# Nanobody variants against a bacterial SnoaL-like domain-containing protein

Target, a SnoaL-like domain-containing protein: MEFPLSPTADVTHPVRMQLEAYNAKDIDGFMRWWADDCLYFAFPDTLLAQGAEAIRERHVERFREPDLEGRLLHRLSVGNMVIDHETVRRTFPEGVGEVDVVCIYEIENGRIAKAWFKLGEKRLLER

Starting nanobody, numbered sequentially along the chain: QVQLQESGGGLVQPGGSLRLSCAASGFNISNYWMSWVRQAPGEGREWVSSIYGYDLGPYYADSVKGRFTIARDNVKNTLYLLMDSLKSDDTAVYYCARGNPIIRPTSWGQGTQVTVSS

In silico complex, binder last:
Amino acid sequence: MEFPLSPTADVTHPVRMQLEAYNAKDIDGFMRWWADDCLYFAFPDTLLAQGAEAIRERHVERFREPDLEGRLLHRLSVGNMVIDHETVRRTFPEGVGEVDVVCIYEIENGRIAKAWFKLGEKRLLER
Amino acid sequence: QVQLQESGGGLVQPGGSLRLSCAASGFNISNYWMSWVRQAPGEGREWVSSIYGYDLGPYYADSVKGRFTIARDNVKNTLYLLMDSLKSDDTAVYYCARGNPIIRPTSWGQGTQVTVSS
């Protein structure tokens, strides 16, 4: 007889783990934390990708960027929602830069079921 | 199979306008950097403009800023380049490309010729 004595899973855990995998450019580790039927939006309601395969495809491309880094500034949670304020380093056509992002995650069954992203202005970095 | 097919090129006078189209199949353009790159006779490829989903871009080379507009239609899975105030220096074959244009595009179209001459 098994007794599941563990507390309710930390709602931030999938978000923490996917960010760690993102920064390691580990696509398999990253995708582990997304639900099979997840929805990926530009805030508030523009669907960018639907389903894990589309999200994987999007991030395989992104993980080719040698300077890719998501840096967490603030995290909060309310119920099954996690909100991250990040600065993300990206390779833009004009060069390496940063953009601030509000990332909103809805967590179900220990995985990200929906996500919304709102980007700020790009800032190019000097070499 | 990933395919990109450009159209809309042609002969135009200086100061004229053209709209290029790039019909994409086999993938969703909103998941990738999508770019226009041009190659004039005897020159290397020059990046023109890029867009990434709804969340990054549009971005433009300095030589085309204020004159060219990149756009997309996700329902038609089609990328556009609206070119205004064309100059003779804009004469080139224009290519649609999938993937980050600096790191390495993963797919290219066959190109469409734009000729600006008086």
């Amino acid at each position: 007889m098994e007794f599941p004595l563990s507390p309710t899973a930390d709602v931030t855990h999938p978000v923490r783990m996917q960010l760690e995998a993102y920064n390691a450019k580990d696509i398999d580790g990253f995708m582990r934390w997304w639900a099979d039927d997840c929805l990926y939006f530009a805030f508030p309601d523009t669907l960018l990708a639907q389903g894990a395969e589309a999200i994987r495809e999007r991030h395989v491309e992104r993980f080719r960027e040698p300077d890719l880094e998501g840096r967490l500034l603030h995290r909060l949670s309310v119920g099954n929602m996690v909100i991250d304020h990040e600065t993300v380093r990206r390779t833009f056509p004009e060069g390496v830069g940063e953009v601030d992002v509000v990332c909103i995650y809805e967590i179900e069954n220990g995985r990200i079921a929906k996500a919304w992203f709102k980007l700020g202005e790009k800032r190019l970095l000097e070499r | 199979q990933v395919q990109l097919q450009e159209s809309g090129g042609g002969l135009v006078q200086p100061g004229g306008s053209l709209r290029l189209s790039c019909a994409a199949s086999g993938f969703n353009i909103s998941n990738y950097w999508m770019s226009w790159v041009r190659q004039a006779p005897g020159e290397g490829r020059e990046w023109v403009s890029s867009i990434y989903g709804y969340d990054l871009g549009p971005y433009y080379a300095d030589s085309v800023k204020g004159r060219f507009t990149i756009a997309r239609d996700n329902v038609k899975n089609t990328l556009y380049l609206l070119m205004d105030s064309l100059k003779s220096d804009d004469t080139a074959v224009y290519y649609c490309a999938r993937g980050n244009p600096i790191i390495r595009p993963t797919s290219w179209g066959q190109g469409t010729q734009v000729t600006v001459s008086s």

All structures and outcomes below are computed predictions, plausible but untested by experiment.

## CDR2 and the base of CDR3

Step 1. With D55V introduced, the predicted affinity of the binder for the target falls. In the starting design, D55 of CDR2 forms a salt bridge with target R58 and rests against target L119. Valine has no charge to pair with the arginine, which may be why the variant cannot be placed reliably on the target.

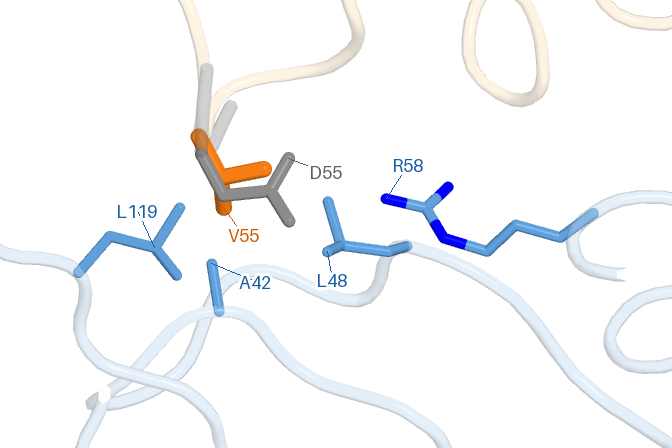
D55V, with the old side chain in gray, the new one in orange and target A42, L48, R58 and L119 in blue. Each close-up shows one of several predicted models, with close polar atoms joined by dashes; only those that persist from model to model count as bonds in the text.

Step 2. Of the running best and the S50N variant, the better predicted binder is the running best. Binder S50, in CDR2, sits against target P93, whereas the variant has no dependable binding mode. A likely reason is that the space beside this loop proline is too tight for the larger amide.

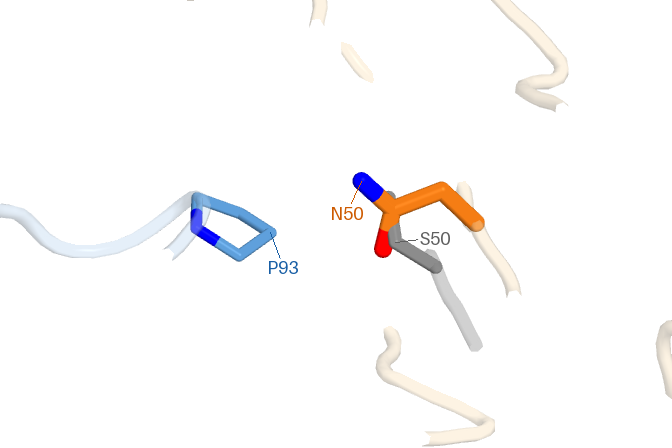
S50N beside target P93.

Step 3. If G99N is made in this binder, predicted binding goes down. G99, at the base of CDR3, only grazes target E61, and the variant's position on the target is uncertain. So slight a contact explains little, but the loop may need the small size or backbone freedom of glycine.

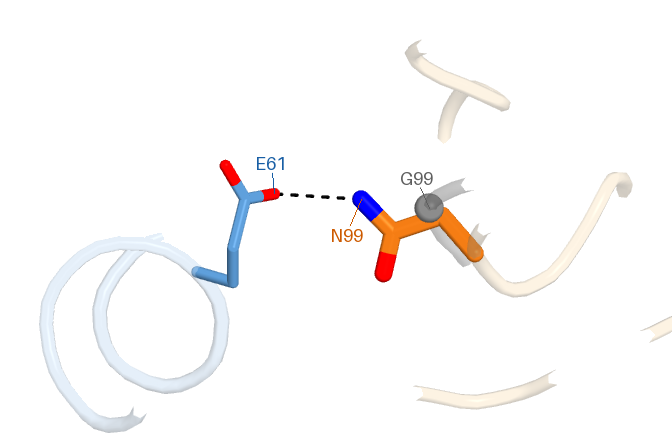
G99N beside target E61.

Step 4. With G99D introduced, computed affinity falls, and the starting design remains the running best. Glycine's marginal contact with target E61 again gives way to an unresolved complex. Aspartate could repel that glutamate, although the loss with neutral asparagine suggests that charge is not the whole cause.

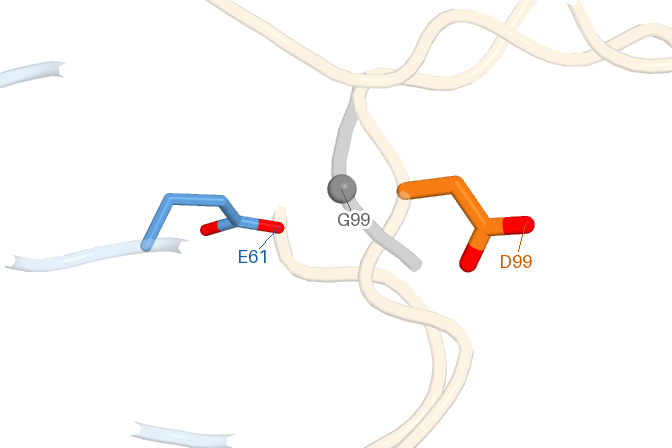
The G99D variant laid onto the earlier design's pose, with target E61.

## CDR2 at the target's strands

Step 5. Of the running best and the L56F variant, the variant is predicted to be the far better binder, and it becomes the running best. Binder L56 lies against target F92 and L119. Phenylalanine keeps both contacts and also reaches target R90 and V99, so its broad ring probably covers this largely nonpolar surface more completely. Elsewhere, binder T106 gains contact with target R64, while binder W47 and Y52 lose their packing against target E94 and R58, respectively.

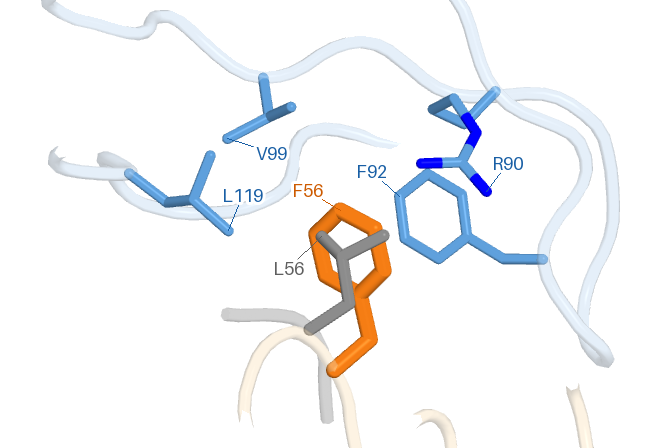
L56F among target R90, F92, V99 and L119.

## CDR1 and CDR3 along the helical region

Step 6. If N31L is made, modelled binding goes down. In the running best, N31 of CDR1 lies against target R58 and hydrogen-bonds to it. Leucine instead touches target A54 and E57, and giving up the polar contact may contribute to the decline. Binder N100 gains a backbone hydrogen bond to target E61, and binder T106 leaves target R64.

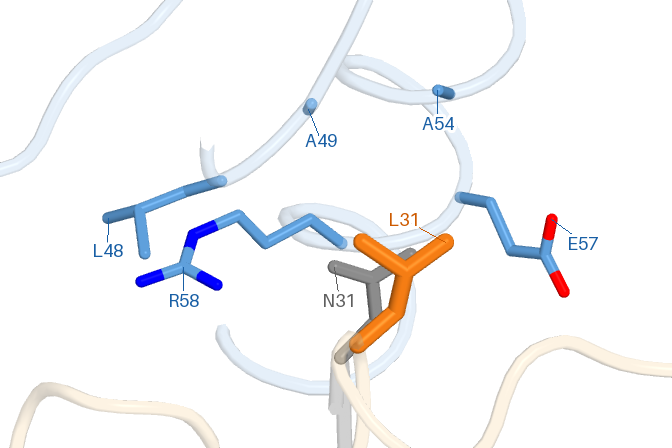
N31L with target L48, A49, A54, E57 and R58.

Step 7. With I103R introduced, predicted affinity falls sharply. I103 of CDR3 nestles against target R64, E65 and P66, where a helix gives way to a loop, and no trustworthy complex emerges with arginine. The site seems to suit a compact nonpolar group, and a long cationic side chain may also be repelled by target R64.

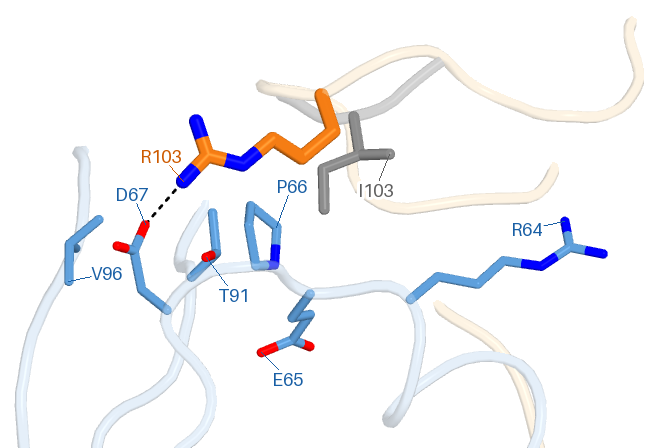
I103R with target R64, E65, P66, D67, T91 and V96.

Step 8. Between the running best and the G99K variant, the predictions favor the running best by a wide margin. Lysine could in principle pair with target E61, which glycine only brushes, yet the variant finds no clear binding mode. Neutral, acidic and basic replacements all fare worse, pointing to a constraint of space or backbone shape.

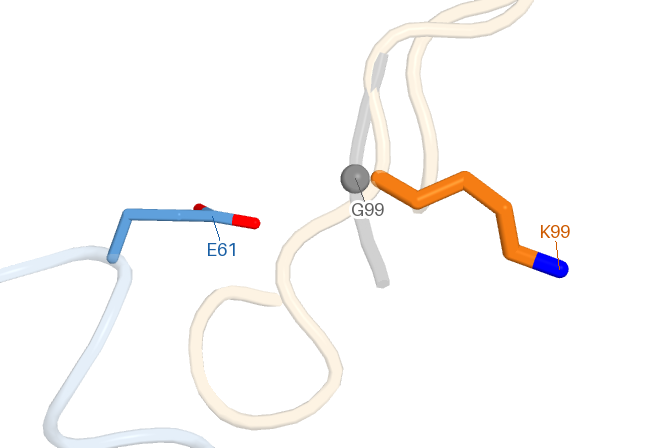
The G99K variant laid onto the earlier design's pose, with target E61.

Step 9. If F27Y is made, expected binding stays about the same, and the change is not kept. F27 of CDR1 scarcely reaches target E57, and tyrosine makes no persistent target contact, so its hydroxyl appears to add nothing. Binder Y32 and T106 lose their packing against target E57 and R64, respectively, at no evident cost.

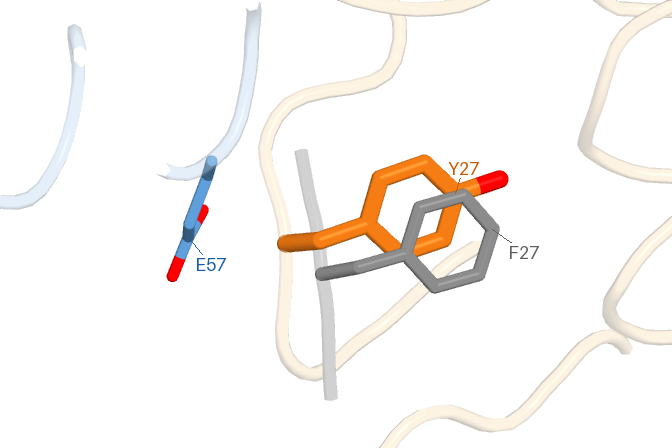
F27Y beside target E57.

Step 10. With N31Q introduced, computed affinity falls. Glutamine keeps the hydrogen bond to target R58 and adds one to the backbone of target L48, but no longer lies against the arginine. As with N31L, binder N100 gains a backbone bond to target E61 and binder T106 leaves target R64. Both replacements give up packing on R58, suggesting that the close fit of asparagine matters more than an extra hydrogen bond.

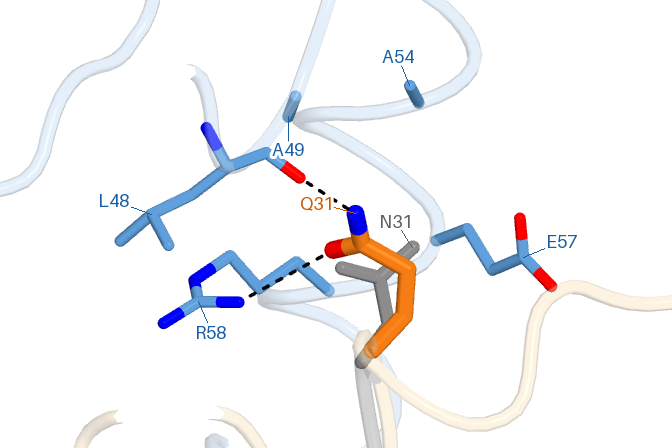
N31Q with target L48, A49, A54, E57 and R58.

## CDR2 and CDR3 near the target's charged residues

Step 11. Of the running best and the D55L variant, the running best is predicted to bind far better. Binder D55 pairs with target R58 and touches target L119, while the leucine variant cannot be positioned with confidence. Leucine might suit the nonpolar neighbor but, like valine, it removes the salt bridge, which is the probable cost.

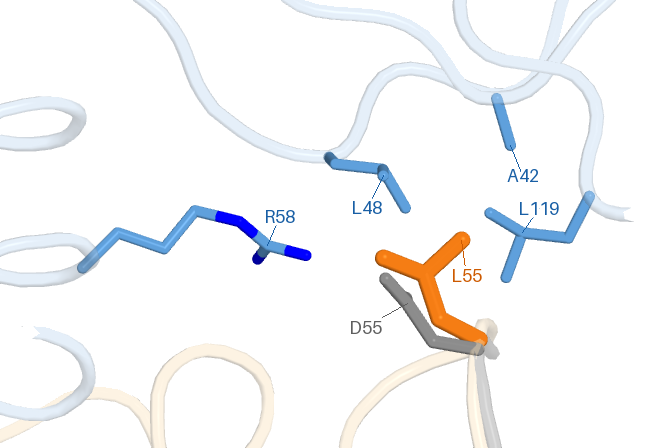
D55L with target A42, L48, R58 and L119.

Step 12. If G99D is made again, now in the binder carrying F56, predicted binding goes down steeply. Glycine's faint contact with target E61 is replaced by no well-defined arrangement. The added packing in CDR2 evidently does not offset the apparent need for glycine in CDR3.

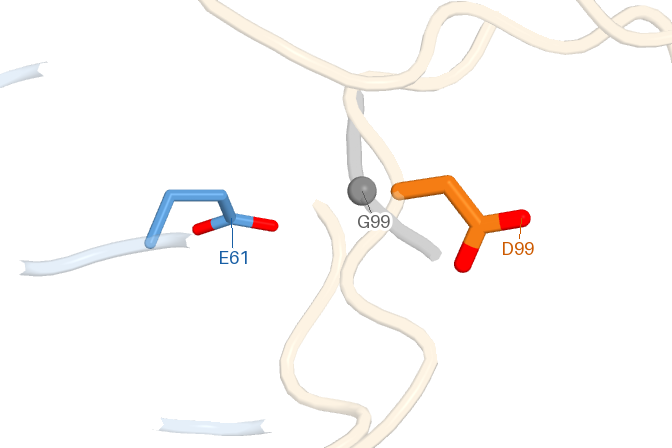
The G99D variant superimposed on the earlier design's pose, with target E61.

Step 13. With Y52K introduced, modelled affinity holds roughly steady, and the running best is unchanged. Y52 of CDR2 hydrogen-bonds to target R62, whereas lysine sits near the like charges of target R58, R62 and R90. Binder T106 also loses contact with target R64. These contacts would suggest a penalty, so they do not explain the result.

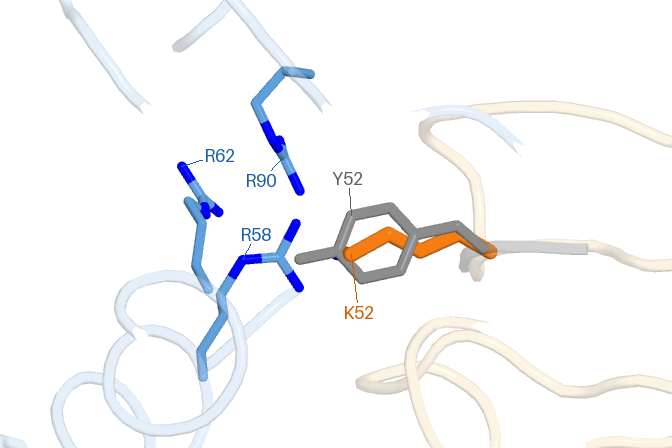
Y52K among target R58, R62 and R90.

Step 14. Of the running best and the D55E variant, the better predicted binder is the variant, which is carried forward. Glutamate preserves the salt bridge with target R58 and the contact with target L119, and also reaches target L48. Its extra methylene plausibly adds packing while retaining the charge that valine and leucine lack. Elsewhere, binder I103 loses contact with target R64.

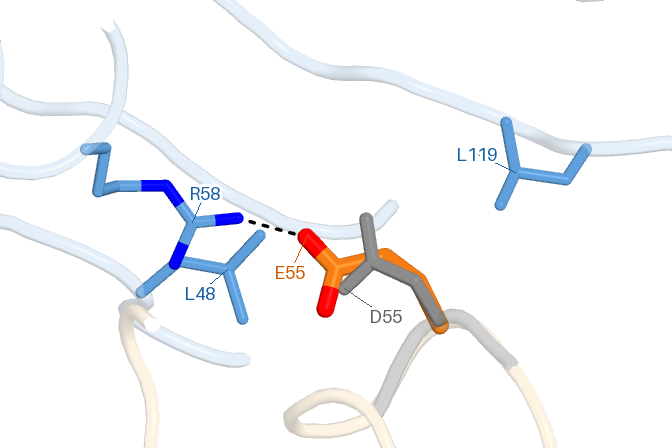
D55E with target L48, R58 and L119.

Step 15. If N100D is made, expected binding goes down sharply. N100 of CDR3 hydrogen-bonds to the backbone of target T91, and the variant yields no reliable complex. Aspartate has nearly the same shape but lacks the amide hydrogens, so it could not donate a bond to a backbone carbonyl. Its charge may also be unwelcome near target E65.

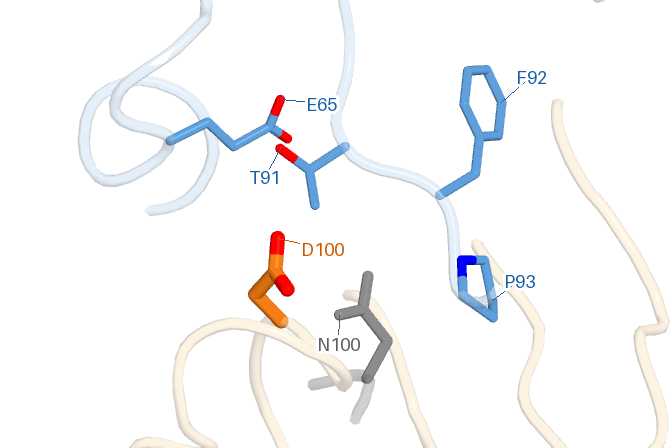
N100D with target E65, T91, F92 and P93.

## CDR1 at target E57 and E61

Step 16. With Y32M introduced, predicted affinity rises, and the variant becomes the running best. Binder Y32 lies against target E57 and E61 and hydrogen-bonds to E57, while methionine keeps only the packing. Target E57 instead gains hydrogen bonds from binder N31 and the backbone of binder N28, so the slimmer, flexible side chain may let CDR1 settle more favorably. Farther away, binder Y59 trades packing for a hydrogen bond at target K122, and binder P101 loses contact with target P93.

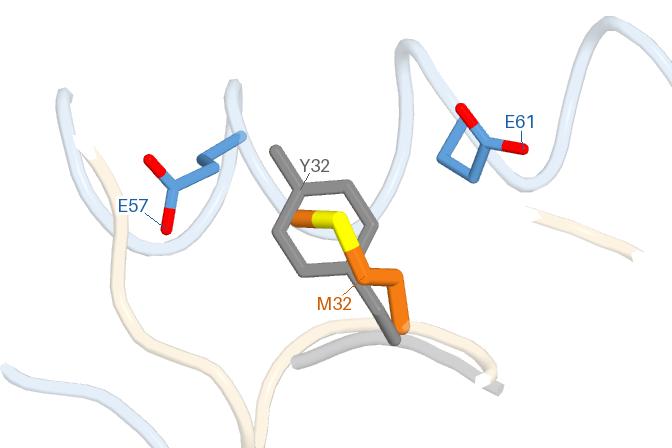
Y32M with target E57 and E61.

## The interface as a whole

The best design overall carries Y32M+D55E+L56F and is predicted to bind far better than the start, with a confidently modelled interface.

Its sequence: QVQLQESGGGLVQPGGSLRLSCAASGFNISNMWMSWVRQAPGEGREWVSSIYGYEFGPYYADSVKGRFTIARDNVKNTLYLLMDSLKSDDTAVYYCARGNPIIRPTSWGQGTQVTVSS

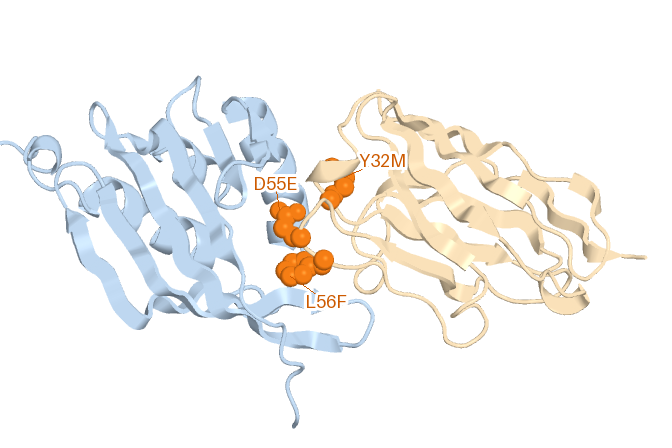
The whole final complex, with the target in pale blue, the binder in pale orange and the side chains that differ from the start as orange spheres.

On the target's strands, the predictions favor an aromatic ring at binder position 56, covering target F92, V99 and L119. Beside it, position 55 is best acidic, with glutamate preferred, probably because it both pairs with target R58 and reaches target L48. Binder W33, W47, Y59 and I102 surround target P93, and binder Y54 rests on target T46 and L48, although no variant tests these positions.

Along the helical region, the predictions favor asparagine at binder position 31, bonding to target E57 and R58, and methionine over tyrosine at 32. In CDR3 they favor glycine at 99, a neutral amide at 100 for the backbone of target T91, and nonpolar isoleucine at 103 against target P66. Binder positions 27 and 52 each tolerate the one replacement tried.

The binder changes that the predictions disfavor are nonpolar residues at 55, leucine or glutamine at 31, asparagine in place of the small serine at 50, aspartate at 100, arginine at 103 and every side chain tried at 99.